Target: 2Fe-2S ferredoxin-type domain-containing protein, from Bacillota

Target sequence: MVAVAELTVLRSIIYLSVRAGSPEEATEKAIHVFRTFLGHLYELGVGVRGLRVDMEEPQPVKDAEGVWLFIGHMRAEVPDTIRAPGATNPVDAWRHLVKDSWVRVTREFEAEVWRQRSYVTLTRPAIPGEDQAQEEKPAEPKRLIPITVTLKGQTHHLEIPESETLLDGVLDKGLPMKFNCKAGVCDECQIRVIKGMENLPPPNEAEHNMLGDKIKQGYRLSCQISAKGPVEFEQN

Starting binder sequence: RRRYRMEIMEDGSHLLAADRGNQVLVRVRQDGDDTILVVTFRGEEFEYLVTPDQDPANEASRLLAEYAPRLQ

The predicted pose of the binder on its target:
Amino acid sequence: MVAVAELTVLRSIIYLSVRAGSPEEATEKAIHVFRTFLGHLYELGVGVRGLRVDMEEPQPVKDAEGVWLFIGHMRAEVPDTIRAPGATNPVDAWRHLVKDSWVRVTREFEAEVWRQRSYVTLTRPAIPGEDQAQEEKPAEPKRLIPITVTLKGQTHHLEIPESETLLDGVLDKGLPMKFNCKAGVCDECQIRVIKGMENLPPPNEAEHNMLGDKIKQGYRLSCQISAKGPVEFEQN
Amino acid sequence: RRRYRMEIMEDGSHLLAADRGNQVLVRVRQDGDDTILVVTFRGEEFEYLVTPDQDPANEASRLLAEYAPRLQ
Repeated sequence: MVAVAELTVLRSIIYLSVRAGSPEEATEKAIHVFRTFLGHLYELGVGVRGLRVDMEEPQPVKDAEGVWLFIGHMRAEVPDTIRAPGATNPVDAWRHLVKDSWVRVTREFEAEVWRQRSYVTLTRPAIPGEDQAQEEKPAEPKRLIPITVTLKGQTHHLEIPESETLLDGVLDKGLPMKFNCKAGVCDECQIRVIKGMENLPPPNEAEHNMLGDKIKQGYRLSCQISAKGPVEFEQN
Repeated sequence: RRRYRMEIMEDGSHLLAADRGNQVLVRVRQDGDDTILVVTFRGEEFEYLVTPDQDPANEASRLLAEYAPRLQ
């Protein structure tokens, strides 16, 4: 039987530190580390495609002389055929493989991955609860969520995929939402939710750290949340 | 602020690109017992011999990193 594998687009934000005496040296090392990491993933032979990392400028680390932090935005097209021990679905299997690859890479370099967060930006076949009562299903359309966003006094009515963060969904429509890190370590992507807070997940640790009491005023980090139903929000 | 993109191309080549569109590609070619890194930059190809005591993947990464300032 010949089956066409479906590809899930995963985006990841990677926080990588390296030791170096200058930002130029740090950049060379980080490029070497990220390229080696991508090479390891490619050579796994699991059919992953579209492997890339967009690397930002180095940032010095407060109180850590000679340590430089890089944010990498990774994209990968992950086939639904990937398996790994202990994994419950292909995306989970990919996360295991990525973690194992980082272990190998960091051993080769004076580098450390401080955090990696991955999320699905295009759905199929990632269905929650796949391991439970499975049944034959018709092809499901991509579920779109109605979003109303006001940016600098202009209101826009959008439909974004359920699997995308509010930030990525709005940016993919070509609208100028503010952001910087996309990783919950700054507050540039903060939004004020006007309606539909019940359609968002509870505030996570990153949101508590960056927003504090502003959460009680309806503020959230748009890079950290995906809507399961209609939401209205603004960003000034 | 500078941004770099690192990508694995469909043919296995490694791309390093800057925001302004400048880019460099590195691929590995075997020529008998010789391992050769072929760098494509500004439409030209440059060949680098990998010595037996060098790791081709490490040398490819070093070359890409060395080109990074020239992409700005």

All structures and outcomes here were computed, and none was measured in an assay.

## Candidate 1

With Y to K at position 4 and N to Q at position 58, predicted binding went down. Y4, in the binder's first strand, had rested against target T27 and I31 and paired its backbone with M55, while binder N58 only grazed target H32. The candidate could not be placed reliably. Replacing an aromatic ring with a charge beside I31 was a plausible cause, though the swaps were not separated. The starting binder remained the working design.

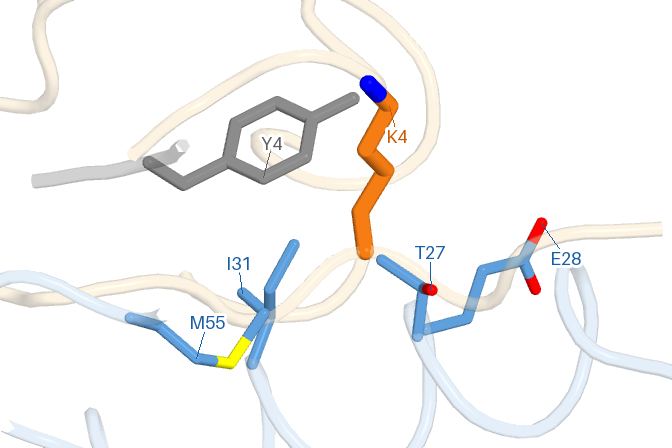
Y to K at position 4, overlaid on the earlier pose near target T27, I31 and M55, with the old side chain gray, the new one orange and target residues blue. Throughout, dashed lines are the polar contacts of just the one model drawn; the text follows the consensus of the predictions, so the two can differ.

## Candidate 2

The variant with A to G at position 18 and V to A at position 39 performed better in the prediction than the working design. Neither position, in a loop and the fourth strand respectively, held a steady target contact before or after. Nearby target contacts did shift: binder R1 left E57, R2 moved from E57 to D54, and R3 settled against E57 with backbone hydrogen bonds to M55. The smaller residues may have helped indirectly by reseating the first strand. Both swaps were carried forward.

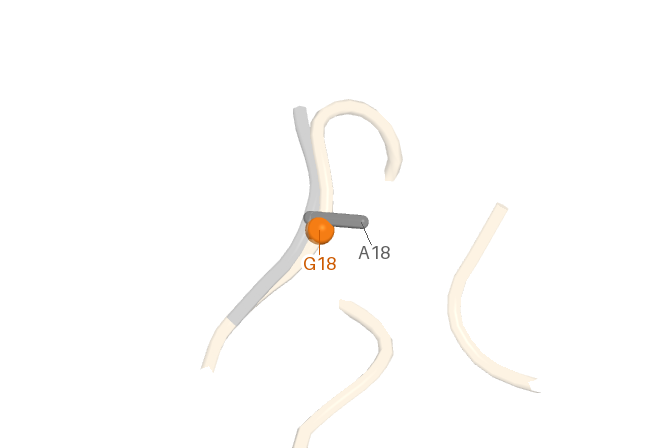
A to G at position 18, with the old binder overlaid on the new pose and no target residue close enough to draw.

## Candidate 3

Note on Y to V at position 4 and M to E at position 6: predicted binding fell sharply. Both first-strand residues had combined backbone pairing with side-chain contact, Y4 against target T27, I31 and M55, and M6 against I31, F34 and R35. No dependable pose emerged. Valine would cover less of this largely nonpolar patch and glutamate would bring a charge into it, so either could have been responsible. Both were dropped.

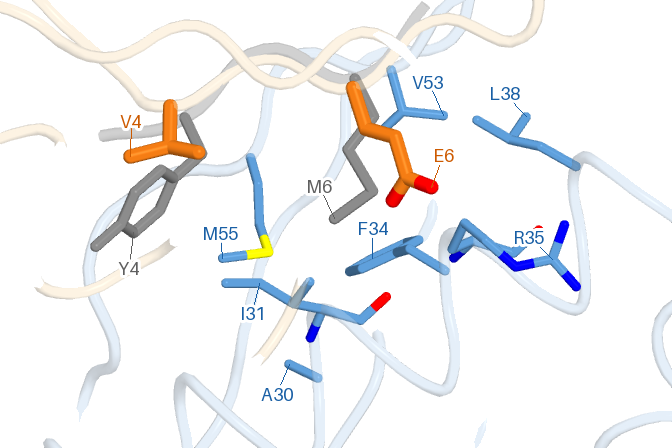
Y to V at position 4 and M to E at position 6, overlaid on the earlier pose near target I31, F34, R35 and M55.

## Candidate 4

Introduced into the working design, R to E at position 62 produced a loss in predicted binding. This helix position had no steady target contact as arginine, and as glutamate it met target H32. Binder R1 also gained backbone pairing with target E57, but Y4 lost side-chain contact with M55, and A65 with I31. The nonpolar contacts given up may have been worth more than those gained. R62 stayed.

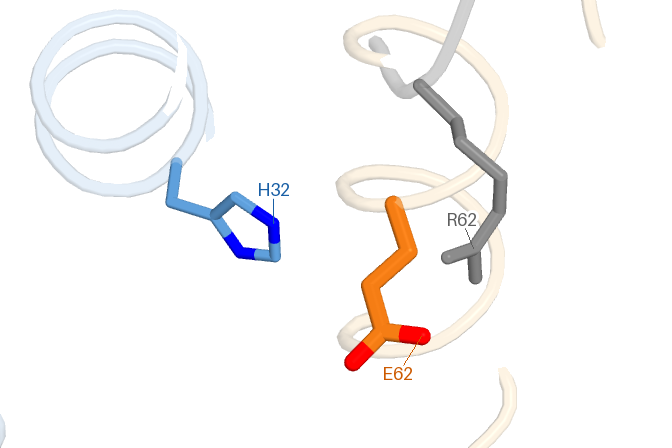
R to E at position 62, beside target H32.

## Candidate 5

With E to K at position 44, the candidate was predicted to be a stronger binder than the working design. The glutamate, in the fifth strand, had made no lasting target contact, whereas lysine formed a salt bridge with target E205. Binder R5 added salt bridges to target E164 and D168, although binder E7 now sat near the like-charged D168 and A65 lost contact with target I31. A positive charge probably suited this acidic surface better. K44 was kept.

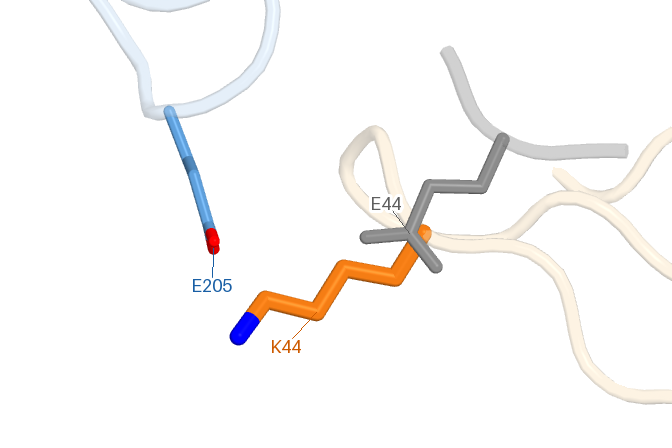
E to K at position 44, beside target E205.

## Candidate 6

With T to K at position 51, computed binding went up. This loop position had no steady target contact with either side chain, and nothing changed elsewhere at the interface, so the contacts did not explain the gain. K51 joined the working design.

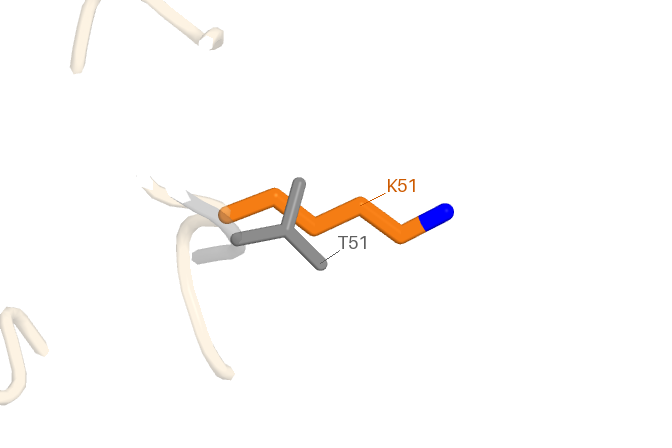
T to K at position 51, with no target residue close enough to draw.

## Candidate 7

The variant with A to E at position 68 performed far worse in the prediction than the working design. The helix alanine had just brushed target I31, and glutamate pressed against both T27 and I31. Binder M6 gained contact with target M55 but lost R35 and L38, and binder R3 lost its salt bridge to target E57. A larger, charged group at this nonpolar spot may have disturbed the first strand's fit. A68 was retained.

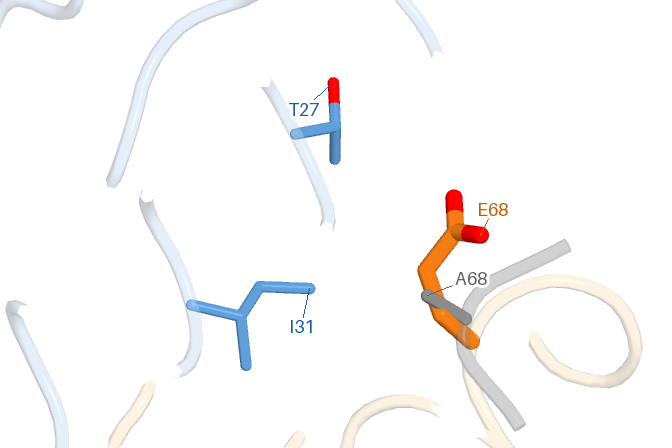
A to E at position 68, beside target T27 and I31.

## Candidate 8

Note on E to D at position 7: predicted binding went down. In the first strand, E7 had lain against target R52 and formed a salt bridge with K182, despite sitting near D168. Aspartate kept the R52 contact and escaped the like-charge pairing, but lost the bridge. Being one carbon shorter, it probably could not reach K182. The swap was discarded.

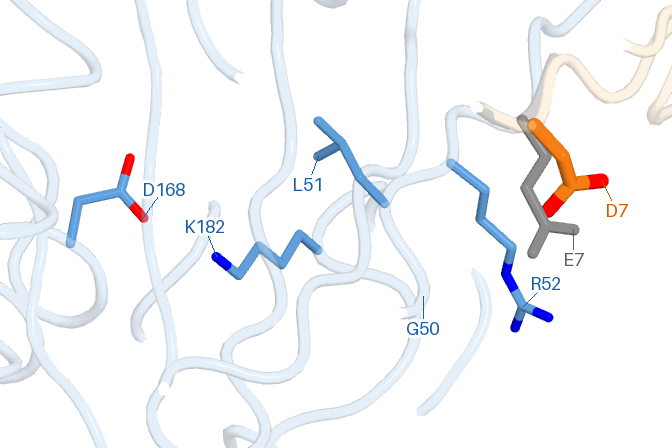
E to D at position 7, among target R52, D168 and K182.

## Candidate 9

Together, E to A at position 10 and L to H at position 16 produced a large loss in predicted binding. Binder loop residue E10 had formed a salt bridge with target R49 and a backbone hydrogen bond to Y42, while L16, in the second strand, lightly touched target I31. The new pose was too uncertain to read. Alanine could not supply the salt bridge, and histidine put a polar ring near a nonpolar surface, but their shares were unknown. Neither was kept.

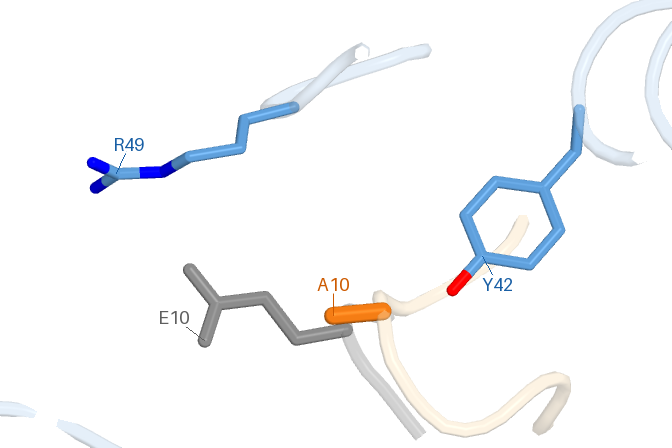
E to A at position 10, overlaid on the earlier pose near target Y42 and R49.

## Candidate 10

With R to W at position 3 and G to V at position 12, the candidate was predicted to be a much weaker binder than the working design. Binder R3 had paired its backbone with target M55 and formed a salt bridge with E57. Binder G12, at the start of the second strand, had grazed target Y42. The model found no trustworthy placement. Tryptophan removed a matching charge, and valine may have strained a turn suited to glycine. Both were set aside.

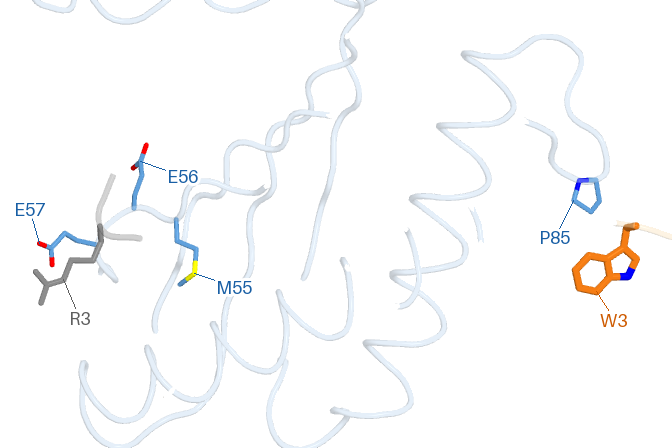
R to W at position 3, overlaid on the earlier pose near target M55, E56 and E57.

## Candidate 11

With E to D at position 10 and A to M at position 60, predicted binding rose. D10 kept the backbone hydrogen bond to target Y42 and stayed against R49, though without a salt bridge in this model. In the helix, M60 leaned on target R35, which alanine had only brushed. Binder G12 gained a backbone hydrogen bond to Y42, while binder R3 lost its bridge to target E57, A57 its bond to R35, and N58 its contact with H32. Either the loop's fit or the fuller contact with R35 could have helped. Both swaps were carried forward.

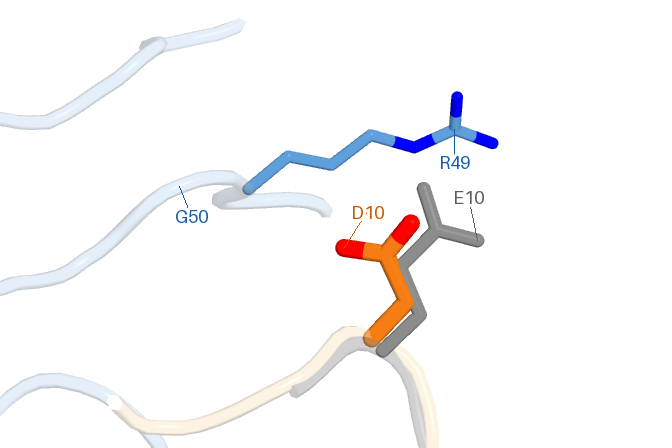
E to D at position 10, with the old binder overlaid on the new pose near target R49 and G50.

## Candidate 12

The variant with R to W at position 42 and A to Q at position 57 performed worse in the prediction than the working design. Binder loop residue R42 had no steady target contact, whereas W42 met target E205 and made a backbone hydrogen bond to N209. In the helix, Q57 hydrogen-bonded to target R35, which A57 had scarcely reached, and binder R1 paired with the backbone of target E57. These added contacts did not account for the decline. Both swaps were dropped.

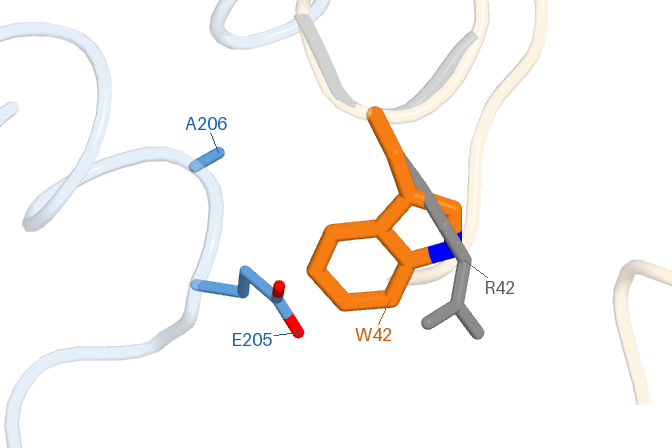
R to W at position 42, with the old binder overlaid on the new pose near target E205 and A206.

## Candidate 13

Note on N to T at position 58: computed binding dropped. Both side chains at this helix position only skimmed target H32. Binder Y4 gained contact with target I31, and M6 lost contact with L38, so any effect was probably indirect. The result also suggested that the glutamine here in candidate 1 might have contributed to that loss. N58 stayed.

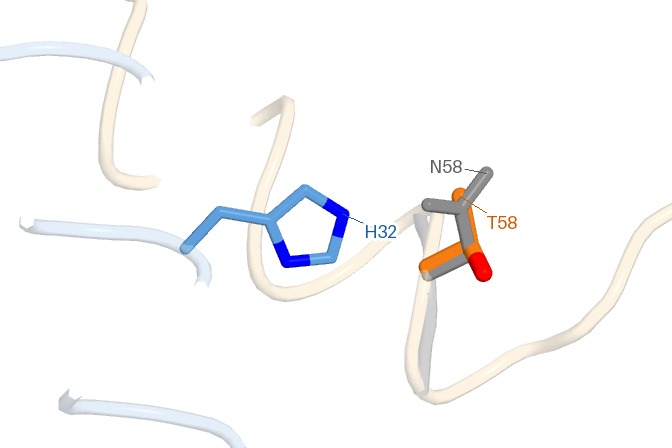
N to T at position 58, with the old binder overlaid on the new pose near target H32.

## Candidate 14

Introduced into the working design, M to Q at position 9 lowered predicted binding. At the end of the first strand, both residues made only glancing contact with target Y42. Glutamine is similar in length but more polar, and no contact change showed why that mattered. M9 was retained.

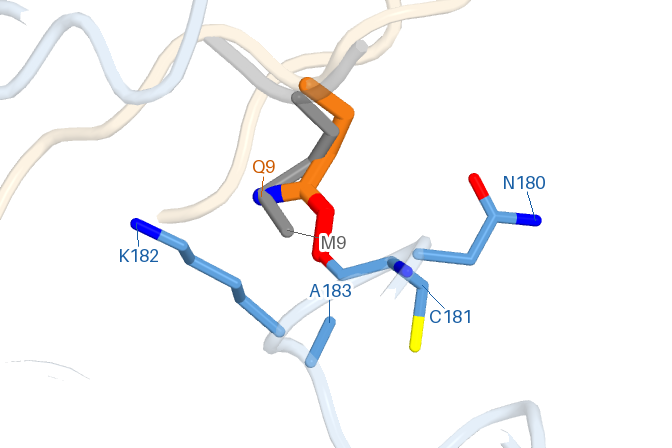
M to Q at position 9, with the old binder overlaid on the new pose near target N180, C181, K182 and A183.

## Candidate 15

With M to T at position 60, the candidate was predicted to bind more strongly than the working design. Threonine kept the contact with target R35, and binder A57 regained its backbone hydrogen bond to that arginine. A compact side chain may have supported R35 while leaving it room to reach the helix backbone. T60 was adopted.

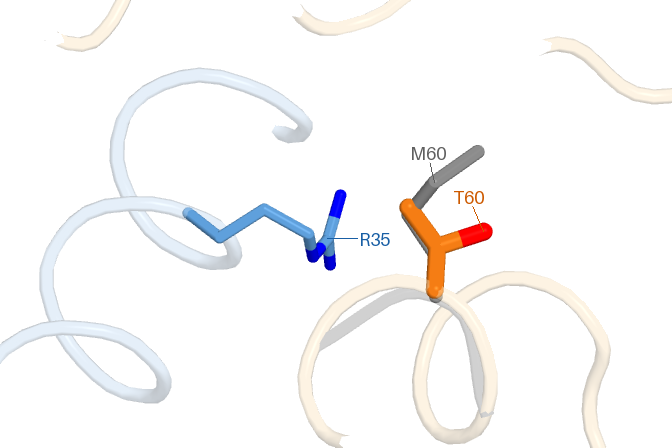
M to T at position 60, with the old binder overlaid on the new pose near target R35.

## Candidate 16

With M to Q at position 9 and R to E at position 62, predicted binding fell steeply. In the working design, binder M9 now lay against target K182, and R62 grazed H32. The candidate had no reliable pose to compare. Each swap had been unfavorable alone in an earlier design, so their costs may have added up. Neither was carried forward.

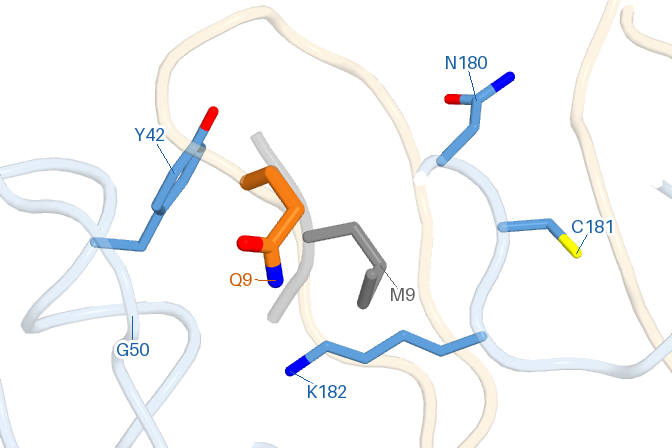
M to Q at position 9, overlaid on the earlier pose near target Y42, C181 and K182.

## Candidate 17

The variant with M to V at position 6 and L to F at position 25 performed on par with the working design in the prediction. V6 kept the backbone pairing with target V53 and the contacts with R35 and L38, but no longer reached I31 or F34. In the third strand, F25 lost leucine's contact with target A183. Binder L16 closed onto target I31, perhaps compensating, while A57 lost its hydrogen bond to R35. The working design was left unchanged.

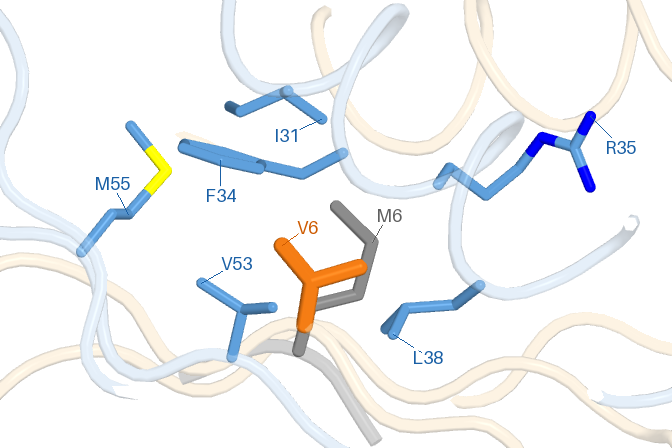
M to V at position 6, among target I31, F34, R35, L38 and V53.

## The final design

Candidate 15 was the best overall, with a confidently modelled interface and far better predicted binding than the start. It carried D10, G18, A39, K44, K51 and T60.

Final sequence: RRRYRMEIMDDGSHLLAGDRGNQVLVRVRQDGDDTILVATFRGKEFEYLVKPDQDPANETSRLLAEYAPRLQ

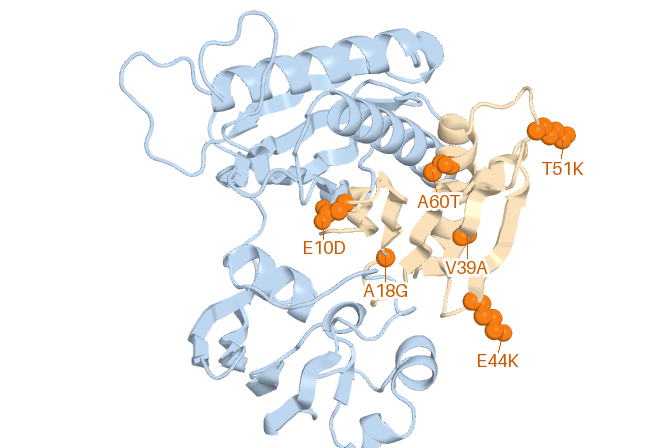
The final complex, with the target pale blue, the binder pale orange and side chains that differ from the start shown as orange spheres.

## What the predictions favored

The predictions favored a binder strand whose backbone paired with target L51, V53 and M55, through positions 3, 4, 6 and 8. Its Y4, M6 and I8 covered target T27, I31, F34, L38, Y42 and M55. Nonpolar or aromatic side chains appeared to suit these sites, with valine tolerated at position 6 in one paired swap.

Charges were favored where they met a partner: binder R5 with target D54, E164 and D168, and the longer acid, E7, with K182. Binder D10 formed a salt bridge with target R49 in the final model, and the backbones of D10 and G12 bonded to Y42. Lysine beat glutamate at position 44, although its bridge to target E205 was not among the final contacts.

Target R35 was held by binder H14, the A57 backbone, T60, S61 and L64, with threonine preferred over methionine at position 60. Binder G18, A39 and K51 came with predicted gains despite making no steady target contact.

The predictions argued against glutamate at binder positions 62 and 68, aspartate at 7, glutamine at 9 and threonine at 58. On evidence from paired swaps only, they also disfavored putting charge at positions 4 or 6 and removing it from 3 or 10.